# Redesigning a helical minibinder against a Treponema radical SAM protein

The target was a radical SAM protein from Treponema, possibly one domain of it: MKQKGFYPTEIIFSATNACNLHCEHCFIERNPHKLSIDDAVAFLENCVASAGKTYLINQPDSPAKTNSKEGSLPVIEKIGFSGGEPFLFLDFLTALTKAAVSHDLLFDQIMTNGDWWHEEADLRQTLQILYDSGYDGKIGLSWDTYHGQSTERMKTFIRVVQEIFGADAVNIQAVDEESSRNEFRMTDTVGITETEGVTTYHLPRTYTSDDPRGWKAKHWFKEDYCQGPGNILYIHADGNIAPCCGFANENPSLFIGTIKDSLEQIMQNAASNKIVQLCFEKGLSHERRNIKKQLRSQHKKLPGKTADICTFCDYVCKLKQ

The binder was a 63-residue minibinder, and its starting sequence was: MSKRENESNERPLRIYIEILGELLIQLAKGSPYEEQIIEQIIRTIKEIIETSEKIIQYYKENS

This is the structural model for those sequences.
């Protein structure tokens, strides 16, 4: 049980909020922001240079000077790309790929809707440019009935990815609304299928705390601590940093710094962030009991039950704004 | 698995080995994050094994 605490090993860049599709299950705020390539490379380089270095863990709102500890800064091992549609900012993808390769970082995946190209020729050209920059990670294709993508175009996308990057370079993520809307977390996989070397991860439909559908679970979440979407440095397109890739990461209450901060400063901010403390140290079920008591004194109730700690985390974030 | 696909496993293998070395050094120095470092070590070892198995399978299929 001492595996509590925020200790990230991955950076996910949301280089742009721009997207060529308007999907209902996408939780990303649709602002036309773009990350500075220079700022992102500098941030990546600071994380690499900082790996494993000793730092003094301060909690300024603590009354005890004796509460300071020495810690080791995380060893960041990989980067990933998300956002609106990452391929709309190809220069960012290639620049960060080159920087990551030169600093011996691995790649998780680029999450894409696969529908940003016009003809096979420009699709192939774009993917070849990415390959030539050194990208050797996965390409995650969001393909399901919600996106409205043409089967022909998605099959073309998959084929060209496989021809350039290899047979196992692409995986599909598909939201399966029918399978279980209210008893799953956003990080659950409700099924896995494989066809011709392409793995499809079937995901549940989930909801933010503002949607009444997110509060219709029969049972509360069972886990107290964030173990799923957390323990990453999620870099939003506006430069704010959150500790997870879950949809609550849009809340300012969960921000632990900016792309211009050092890794040490971000870890200091995370250690003193009250929501991070709840999610990674104290437990969300404890906070649920406190909030129920507080609401009862105001003659109010929670909207319902959620099986997804991310829905509840989103609720808590909005309460503490 | 093609030659191109197998070459894509060699870089990750080298990097995971380097990460493991750094984590072992940090563990040997002592750290209040000892459990997080051990967890990362375990995950890194799993990745080394999986990547090595892919490379070995390639050579078996192409011998």
């Amino acid at each position: 049980m001492k595996q509590k605490g925020f200790y990230p090993t991955e950076i996910i860049f949301s280089a742009t909020n721009a997207c060529n599709l308007h999907c209902e299950h996408c939780f990303i705020e649709r602002n036309p922001h773009k990350l500075s390539i220079d700022d992102a490379v500098a941030f990546l380089e600071n994380c690499v240079a900082s790996a494993g270095k000793t730092y003094l863990i301060n909690q300024p709102d603590s009354p005890a000077k004796t509460n300071s500890k020495e810690g080791s800064l995380p060893v960041i091992e990989k980067i990933g790309f998300s956002g609106g549609e990452p391929f709309l900012f190809l220069d960012f993808l290639t620049a960060l790929t080159k920087a990551a390769v030169s600093h011996d970082l691995l790649f998780d995946q680029i999450m894409t809707n696969g529908d940003w190209w016009h003809e096979e020729a420009d699709l192939r050209q774009t993917l070849q440019i990415l390959y030539d920059s050194g990208y050797d990670g996965k390409i995650g294709l969001s393909w399901d009935t919600y996106h409205g993508q043409s089967t022909e175009r998605m099959k073309t996308f998959i084929r060209v990815v496989q021809e350039i990057f290899g047979a196992d370079a692409v995986n599909i993520q598909a939201v399966d609304e029918e399978s279980s809307r209210n008893e799953f977390r956003m990080t659950d996989t409700v099924g896995i299928t494989e066809t011709e070397g392409v793995t499809t991860y079937h995901l549940p439909r989930t909801y933010t705390s503002d949607d009444p559908r997110g509060w219709k679970a029969k049972h509360w979440f069972k886990e107290d601590y964030c173990q799923g979407p957390g323990n990453i440095l999620y870099i939003h397109a506006d430069g704010n940093i959150a500790p997870c890739c879950g949809f609550a990461n849009e809340n300012p209450s969960l921000f632990i710094g900016t792309i211009k901060d050092s890794l040490e400063q971000i870890m200091q901010n995370a250690a003193s962030n009250k929501i991070v403390q709840l999610c990674f140290e104290k437990g969300l079920s404890h906070e649920r009991r406190n909030i129920k008591k507080q609401l009862r004194s105001q003659h109010k109730k929670l909207p319902g039950k959620t099986a997804d700690i991310c829905t509840f985390c989103d609720y808590v974030c909005k309460l503490k704004q | 698995m093609s030659k191109r696909e197998n070459e894509s496993n060699e870089r990750p293998l080298r990097i995971y080995i380097e990460i493991l070395g750094e984590l072992l050094i940090q563990l040997a120095k002592g750290s209040p994050y000892e459990e997080q470092i051990i967890e990362q070590i375990i995950r890194t070892i799993k990745e080394i094994i999986e990547t090595s198995e892919k490379i070995i399978q390639y050579y078996k299929e192409n011998s």

All structures and binding effects described here were predicted by computation; none was measured.

1. The starting design served as the first parent sequence, the best design so far, against which each candidate was compared. The first candidate carried one substitution, Pro32 to Ile, in the loop between the binder's two helices. Pro32 had packed against the target's Glu70 and Gly71. Predicted binding was improved, and Ile32 was carried forward. The new side chain lay against the target's Ile57, Lys69 and Glu70, and the backbones of Ile32 and Glu70 shared a hydrogen bond. The binder's Ser31 also gained a hydrogen bond to the backbone of the target's Ser72. A likely reason is that greasy isoleucine suited the nonpolar surface of Ile57.

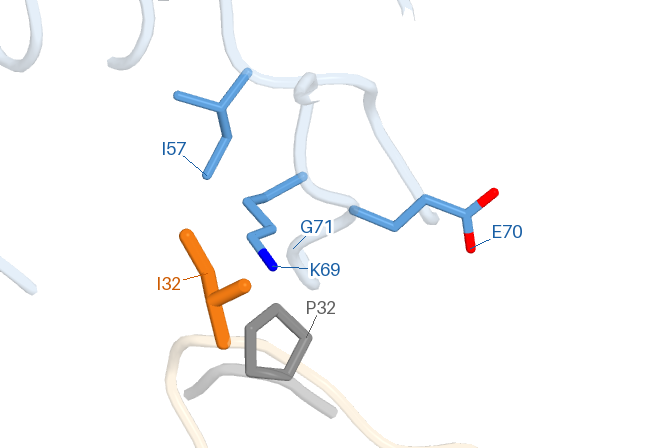
Pro32 to Ile, with the old side chain in gray, the new one in orange and the target's Ile57, Lys69, Glu70 and Gly71 in blue. Here and below, any dashes link polar atoms that lie close in one sampled model; the discussion ignores those that don't recur across predictions.

2. The next candidate combined Gln26 to Met, on helix 1, with Thr44 to Lys, on helix 2. Gln26 had hydrogen-bonded to the target's Tyr7 and packed against its Gly52 and Ser72, while Thr44 only grazed the target's Glu77. The candidate ranked higher in the predictions, and both substitutions joined the parent sequence. Met26 kept its packing on Gly52 and Ser72 and added Val75; Lys44 formed a salt bridge with Glu77. Nonpolar contact at one site and opposite charges at the other probably both suited the target, but the two effects were not separated.

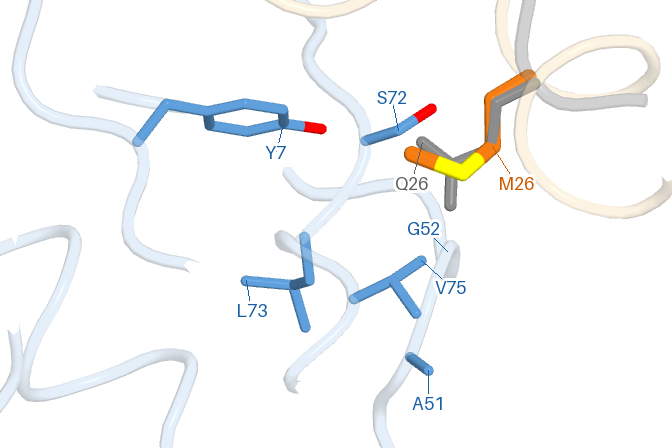
Gln26 to Met, with the target's Tyr7, Ala51, Gly52, Ser72, Leu73 and Val75.

3. Two substitutions followed: Met26 to Glu on helix 1 and Gln40 to Asn on helix 2. Met26 had packed against the target's Gly52, Ser72 and Val75. Gln40 had lain against Thr9 and hydrogen-bonded to the backbone of Tyr7. This candidate was expected to be a far weaker binder, so the parent sequence stood. Neither new residue kept a consistent contact, the predicted pose shifted, and the binder's Lys29 and Ser31 lost their hydrogen bonds to the target. A charged glutamate probably fitted poorly where methionine had made nonpolar contact, though the share due to Asn40 was unknown.

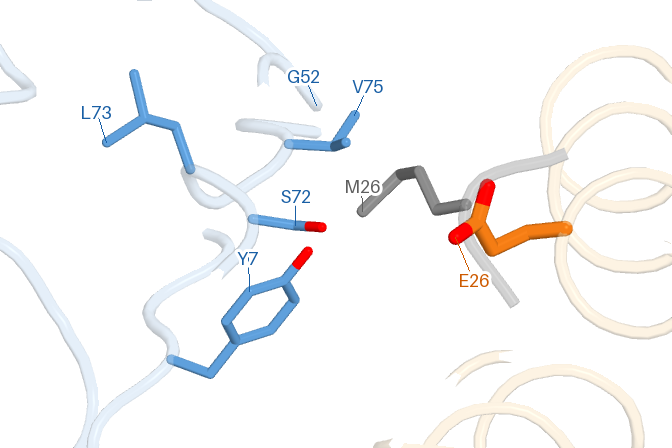
Met26 to Glu, with the target's Tyr7, Gly52, Ser72, Leu73 and Val75.

4. This candidate tested Tyr33 to Val in the binder's loop. Tyr33 had packed against the target's Tyr7, Tyr55, Ile57 and Gly71, and had hydrogen-bonded to Tyr55. Predicted binding was greatly reduced, and Tyr33 was retained. Val33 held no consistent contact, and neighboring contacts from Met26, Lys29 and Ser31 were lost as well. Because this was a single substitution, the drop could be assigned to it: valine was probably too small, and lacked the aromatic ring, to replace tyrosine.

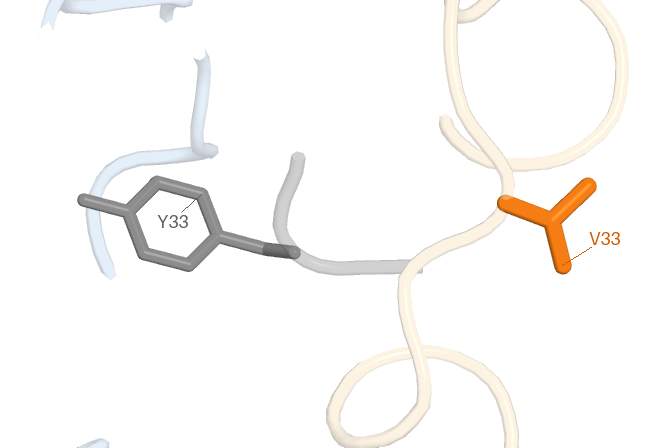
Tyr33 to Val, with the old binder laid onto the new pose and no target residue close enough to be drawn.

5. Here Tyr33 became Leu, and Gln40 again became Asn. The parent residues had the roles already described: Tyr33 sat among the target's Tyr7, Tyr55, Ile57 and Gly71, and Gln40 met Tyr7 and Thr9. The candidate scored far below the parent sequence, which was kept. Leu33 lost its target contacts, while Asn40 found a hydrogen bond to the target's Glu77. Leucine is greasy but not aromatic, which may have been the difficulty, although the pair left the blame undivided.

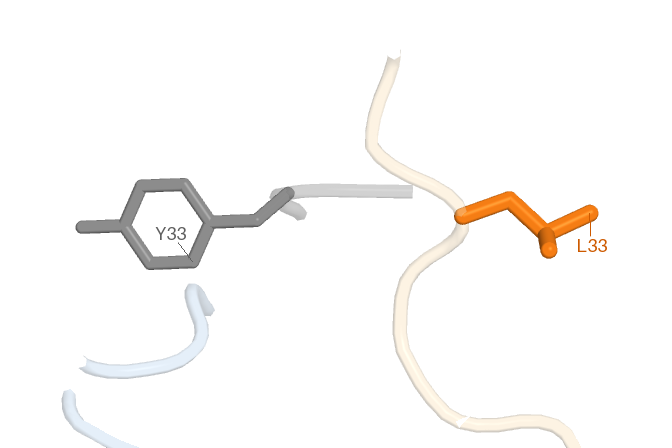
Tyr33 to Leu, with the old binder laid onto the new pose and no target residue close enough to be drawn.

6. Arg4 to Leu, near the start of helix 1, was paired with Tyr33 to Trp. Arg4 had packed against and hydrogen-bonded to the target's Tyr131; Tyr33 had its usual contacts. Predicted binding was essentially unchanged, and neither substitution was adopted. Leu4 made no consistent contact. Trp33 kept the hydrogen bond to Tyr55 and packed against Gly5, Phe6, Tyr7, Ile57 and Met267 of the target. The large aromatic ring may have made up for the loss at position 4, but the pair could not prove it.

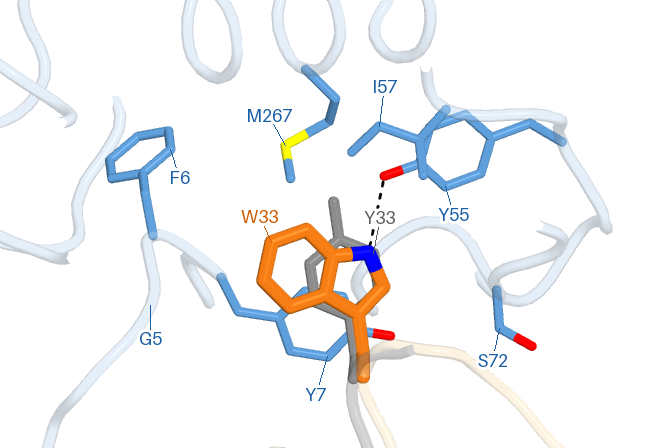
Tyr33 to Trp, with the target's Gly5, Phe6, Tyr7, Tyr55, Ile57, Ser72 and Met267.

7. The next pair was Met26 to Arg and Ile32 to Glu. Met26 had packed against the target's Gly52, Ser72 and Val75, and Ile32 against Ile57, Lys69 and Glu70, with a backbone hydrogen bond to Glu70. The candidate ranked far lower, and the parent sequence was unchanged. Both new side chains lost consistent contact and the pose shifted. Two charged residues had replaced two nonpolar ones, a probable cause, but their separate costs remained unknown.

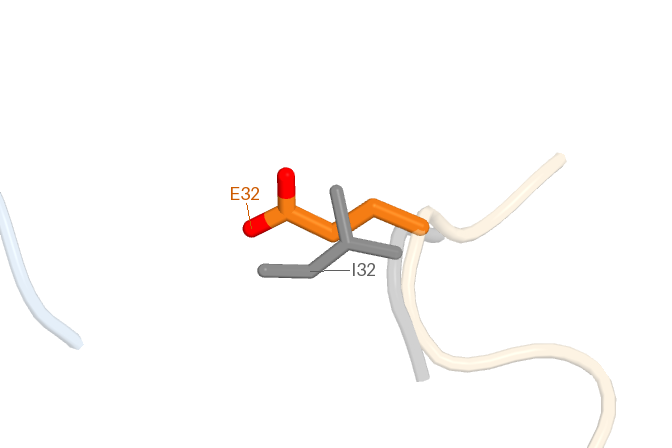
Ile32 to Glu, with the old binder laid onto the new pose and no target residue close enough to be drawn.

8. Two neighboring loop residues changed together: Ser31 to Asn and Tyr33 to Val. Ser31 had packed against the target's Gly71 and hydrogen-bonded to the backbone of Ser72; Tyr33 had filled the site around Tyr7, Tyr55 and Ile57. A much weaker binder was predicted, and neither substitution was kept. Asn31 gained a hydrogen bond to the target's Glu70, but Val33 again held nothing. Val33 alone had already brought a large drop, so the effect of Asn31 could not be read.

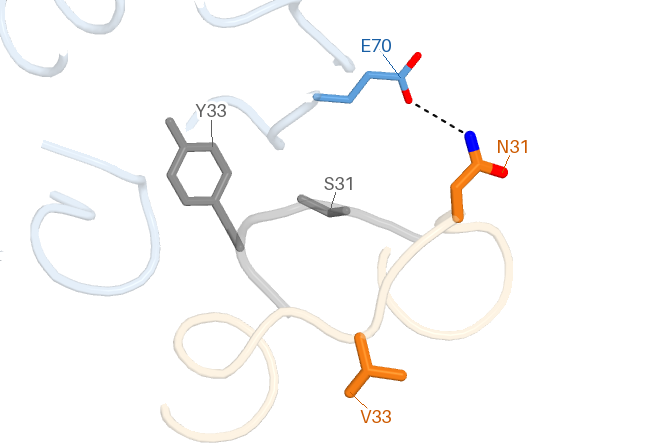
Ser31 to Asn and Tyr33 to Val, with the old binder laid onto the new pose and the target's Glu70.

9. On helix 1, Pro12 became Arg and Glu22 became Lys. Pro12 had packed against the target's Leu106, while Glu22 had only skimmed Ala51, Gly52 and Val75. Predicted binding was improved, and both substitutions entered the parent sequence. Arg12 kept Leu106 and added a hydrogen bond to the backbone of Asp136; Lys22 packed against Val75. The binder's Ser8 also came into contact with Asp136. Positive charge near acidic Asp136 probably helped, though Lys22 may have contributed too.

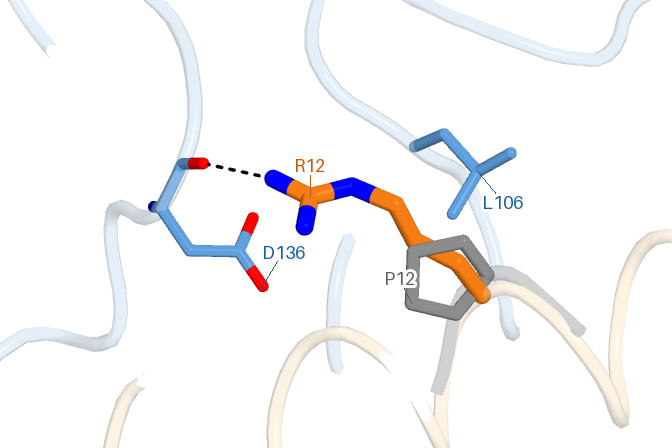
Pro12 to Arg, with the target's Leu106 and Asp136.

10. A single substitution, Glu35 to Gln, was made at the start of helix 2, where Glu35 had lightly touched the target's Lys2. The candidate ranked level with the parent sequence, and Glu35 stayed. Gln35 made equally slight contact with Lys2 and Lys4. A side chain with so little contact probably had little to lose when its charge was removed.

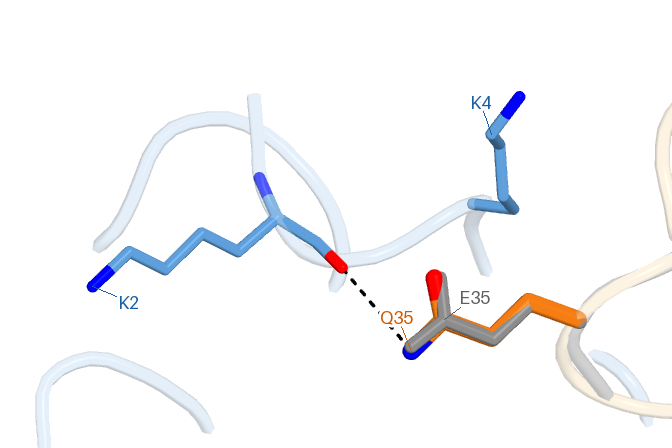
Glu35 to Gln, with the target's Lys2 and Lys4.

11. Tyr33 to Leu returned, this time with Gln40 to Asp. Tyr33 had packed against the target's Tyr7, Tyr55, Ile57 and Gly71, and Gln40 against Thr9, with a hydrogen bond to the backbone of Tyr7. Predicted binding was far lower, so the parent sequence remained. Leu33 did reach Lys4 and Tyr7, but Asp40 made no consistent contact, and Ile32 lost both its packing on Ile57 and its backbone hydrogen bond. Leucine again seemed a poor stand-in for an aromatic ring, with Asp40 a possible second cause.

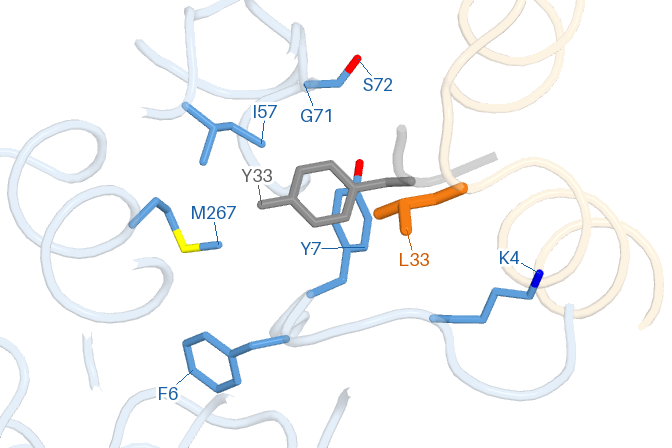
Tyr33 to Leu, with the target's Lys4, Phe6, Tyr7, Ile57, Gly71, Ser72 and Met267.

12. Tyr33 to Phe, made alone, removed only the hydroxyl group, and with it the means to hydrogen-bond to the target's Tyr55. The candidate was predicted to bind about as well as the parent sequence, which was retained. Phe33 still packed against Tyr7, Tyr55, Ile57 and Gly71. The ring therefore seemed to matter more here than the hydroxyl.

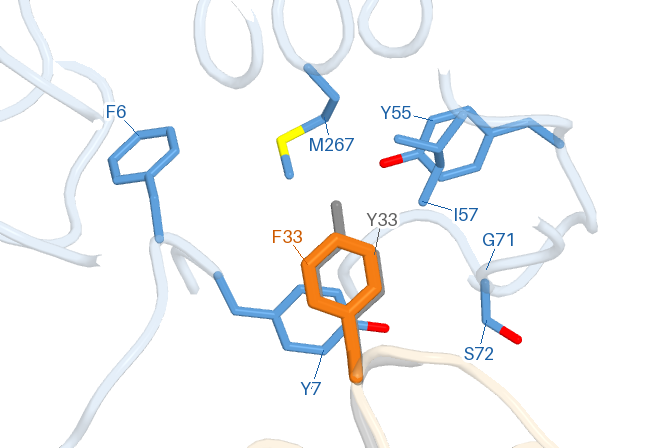
Tyr33 to Phe, with the target's Phe6, Tyr7, Tyr55, Ile57, Gly71, Ser72 and Met267.

13. Two helix 1 arginines were replaced: Arg4 with Gln and Arg11 with Glu. Arg4 had held the target's Tyr131, and Arg11 had formed a salt bridge with Asp136 and a hydrogen bond to the backbone of Leu105. The candidate scored far below the parent sequence, and both arginines were kept. Neither new residue made consistent contact, and the binder adopted a different pose. Glutamate would be expected to repel Asp136, but the share due to Gln4 was not isolated.

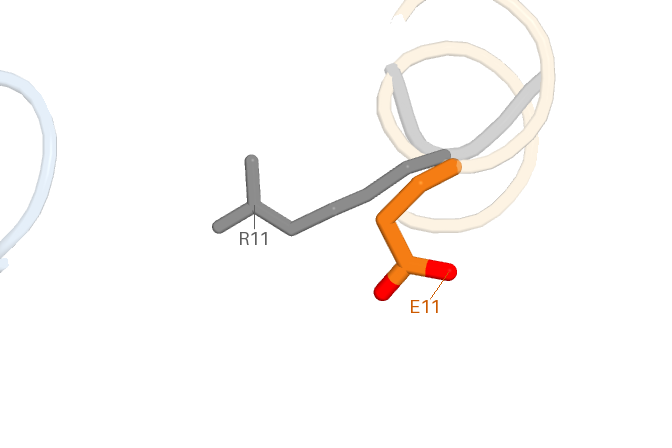
Arg11 to Glu, with the old binder laid onto the new pose and no target residue close enough to be drawn.

14. Lys22 to Leu, on helix 1, was combined with Arg43 to Tyr, on helix 2. Lys22 had packed against the target's Val75, and Arg43 had formed a salt bridge with Glu77. No change in predicted binding resulted, and neither substitution was taken up. Leu22 packed against Ala51 and Val75, while Tyr43 moved to Met1. Leucine's nonpolar contact may have balanced the lost salt bridge.

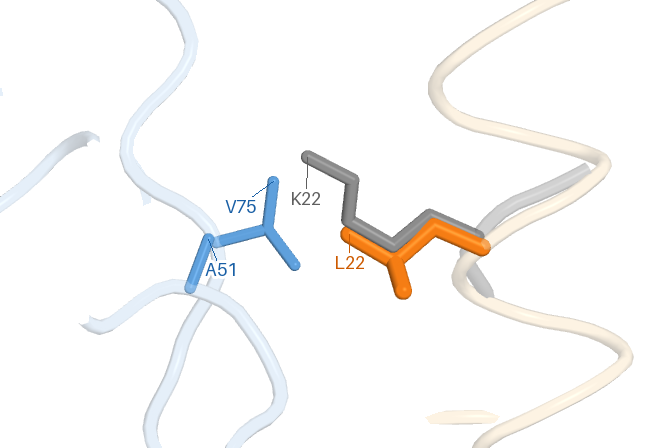
Lys22 to Leu, with the target's Ala51 and Val75.

15. Helix 2 received Glu39 to Arg and Lys44 to Ile. Glu39 had made only slight contact with the target's Lys2; Lys44 had formed a salt bridge with Glu77. The candidate matched the parent sequence in predicted binding, and the parent was kept. Arg39 packed against Met1 and Gln3 and hydrogen-bonded to the backbone of Lys2, while Ile44 merely packed against Glu77. These gains and losses may have canceled.

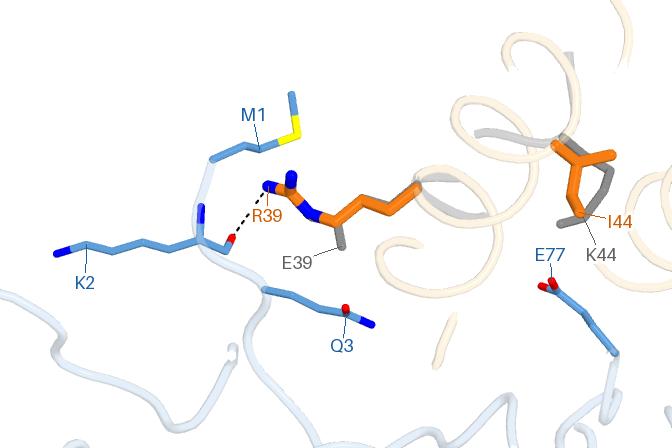
Glu39 to Arg and Lys44 to Ile, with the target's Met1, Lys2, Gln3 and Glu77.

16. Tyr33 to Phe was tried again, now with Glu35 to Arg. Tyr33 had its aromatic packing and its hydrogen bond to the target's Tyr55; Glu35 had only brushed Lys2. Predicted binding held steady, and neither substitution was adopted. Phe33 kept all the packing, and Arg35 made no consistent contact. This fitted the view that the ring at position 33 sufficed.

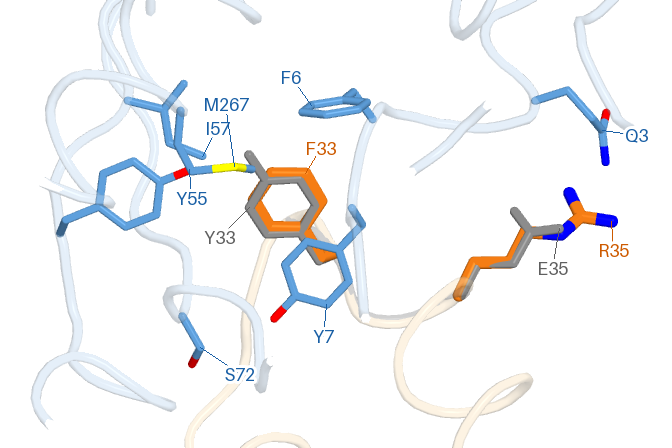
Tyr33 to Phe and Glu35 to Arg, with the target's Gln3, Phe6, Tyr7, Tyr55, Ile57, Ser72 and Met267.

17. Arg14 to Tyr, on helix 1, was joined by Lys44 to Glu, on helix 2. Arg14 had formed a salt bridge with the target's Asp104, and Lys44 one with Glu77. The candidate ranked about equal to the parent sequence, which stood. Tyr14 only grazed Asp104, and Glu44 placed like charge near Glu77. The contacts did not explain why losing two salt bridges cost so little.

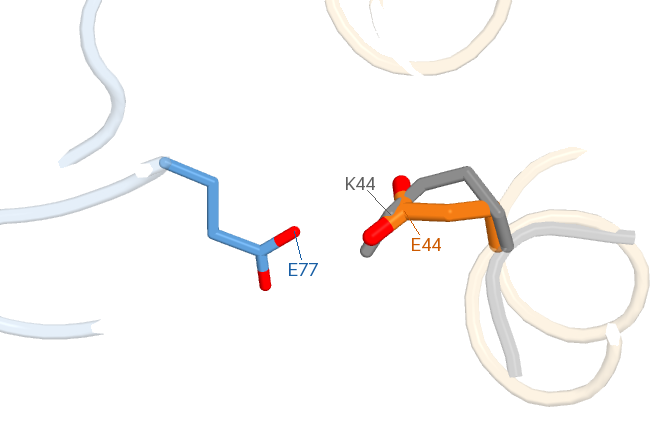
Lys44 to Glu, with the target's Glu77.

The best design was therefore the parent sequence with Ile32, Met26, Lys44, Arg12 and Lys22. It was predicted to bind far better than the starting design: MSKRENESNERRLRIYIEILGKLLIMLAKGSIYEEQIIEQIIRKIKEIIETSEKIIQYYKENS

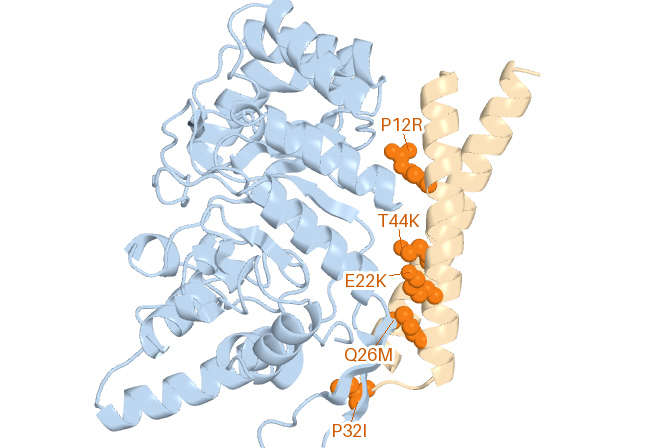
The whole final complex, with the target in pale blue, the binder in pale orange and the side chains that differ from the start as orange spheres.

What did this target want from a binder? The predictions favored an aromatic residue at position 33, facing the target's Tyr7, Tyr55 and Ile57. Tyrosine and phenylalanine served equally, tryptophan was tolerated in a pair, and valine failed even alone. Beside it, position 32 favored nonpolar isoleucine, and position 26 appeared to favor methionine; charged residues at these two sites appeared only in pairs that fared far worse.

Along helix 1, arginine at position 11 suited acidic Asp136, and arginine at position 12 probably helped there too. A negative charge at position 11 is best avoided, although it was tested only together with a change at Arg4. Position 22 accepted lysine or leucine against Val75. Gln40 is worth keeping as a precaution, since its replacements were never tested alone.

Positions 14, 35, 39, 43 and 44 looked more forgiving. Their salt bridges or slight contacts could be altered, in the combinations tried, without a predicted loss. The predictions thus favor securing the aromatic and nonpolar center first, then matching positive side chains to Asp136, and treating the outer salt bridges as adjustable.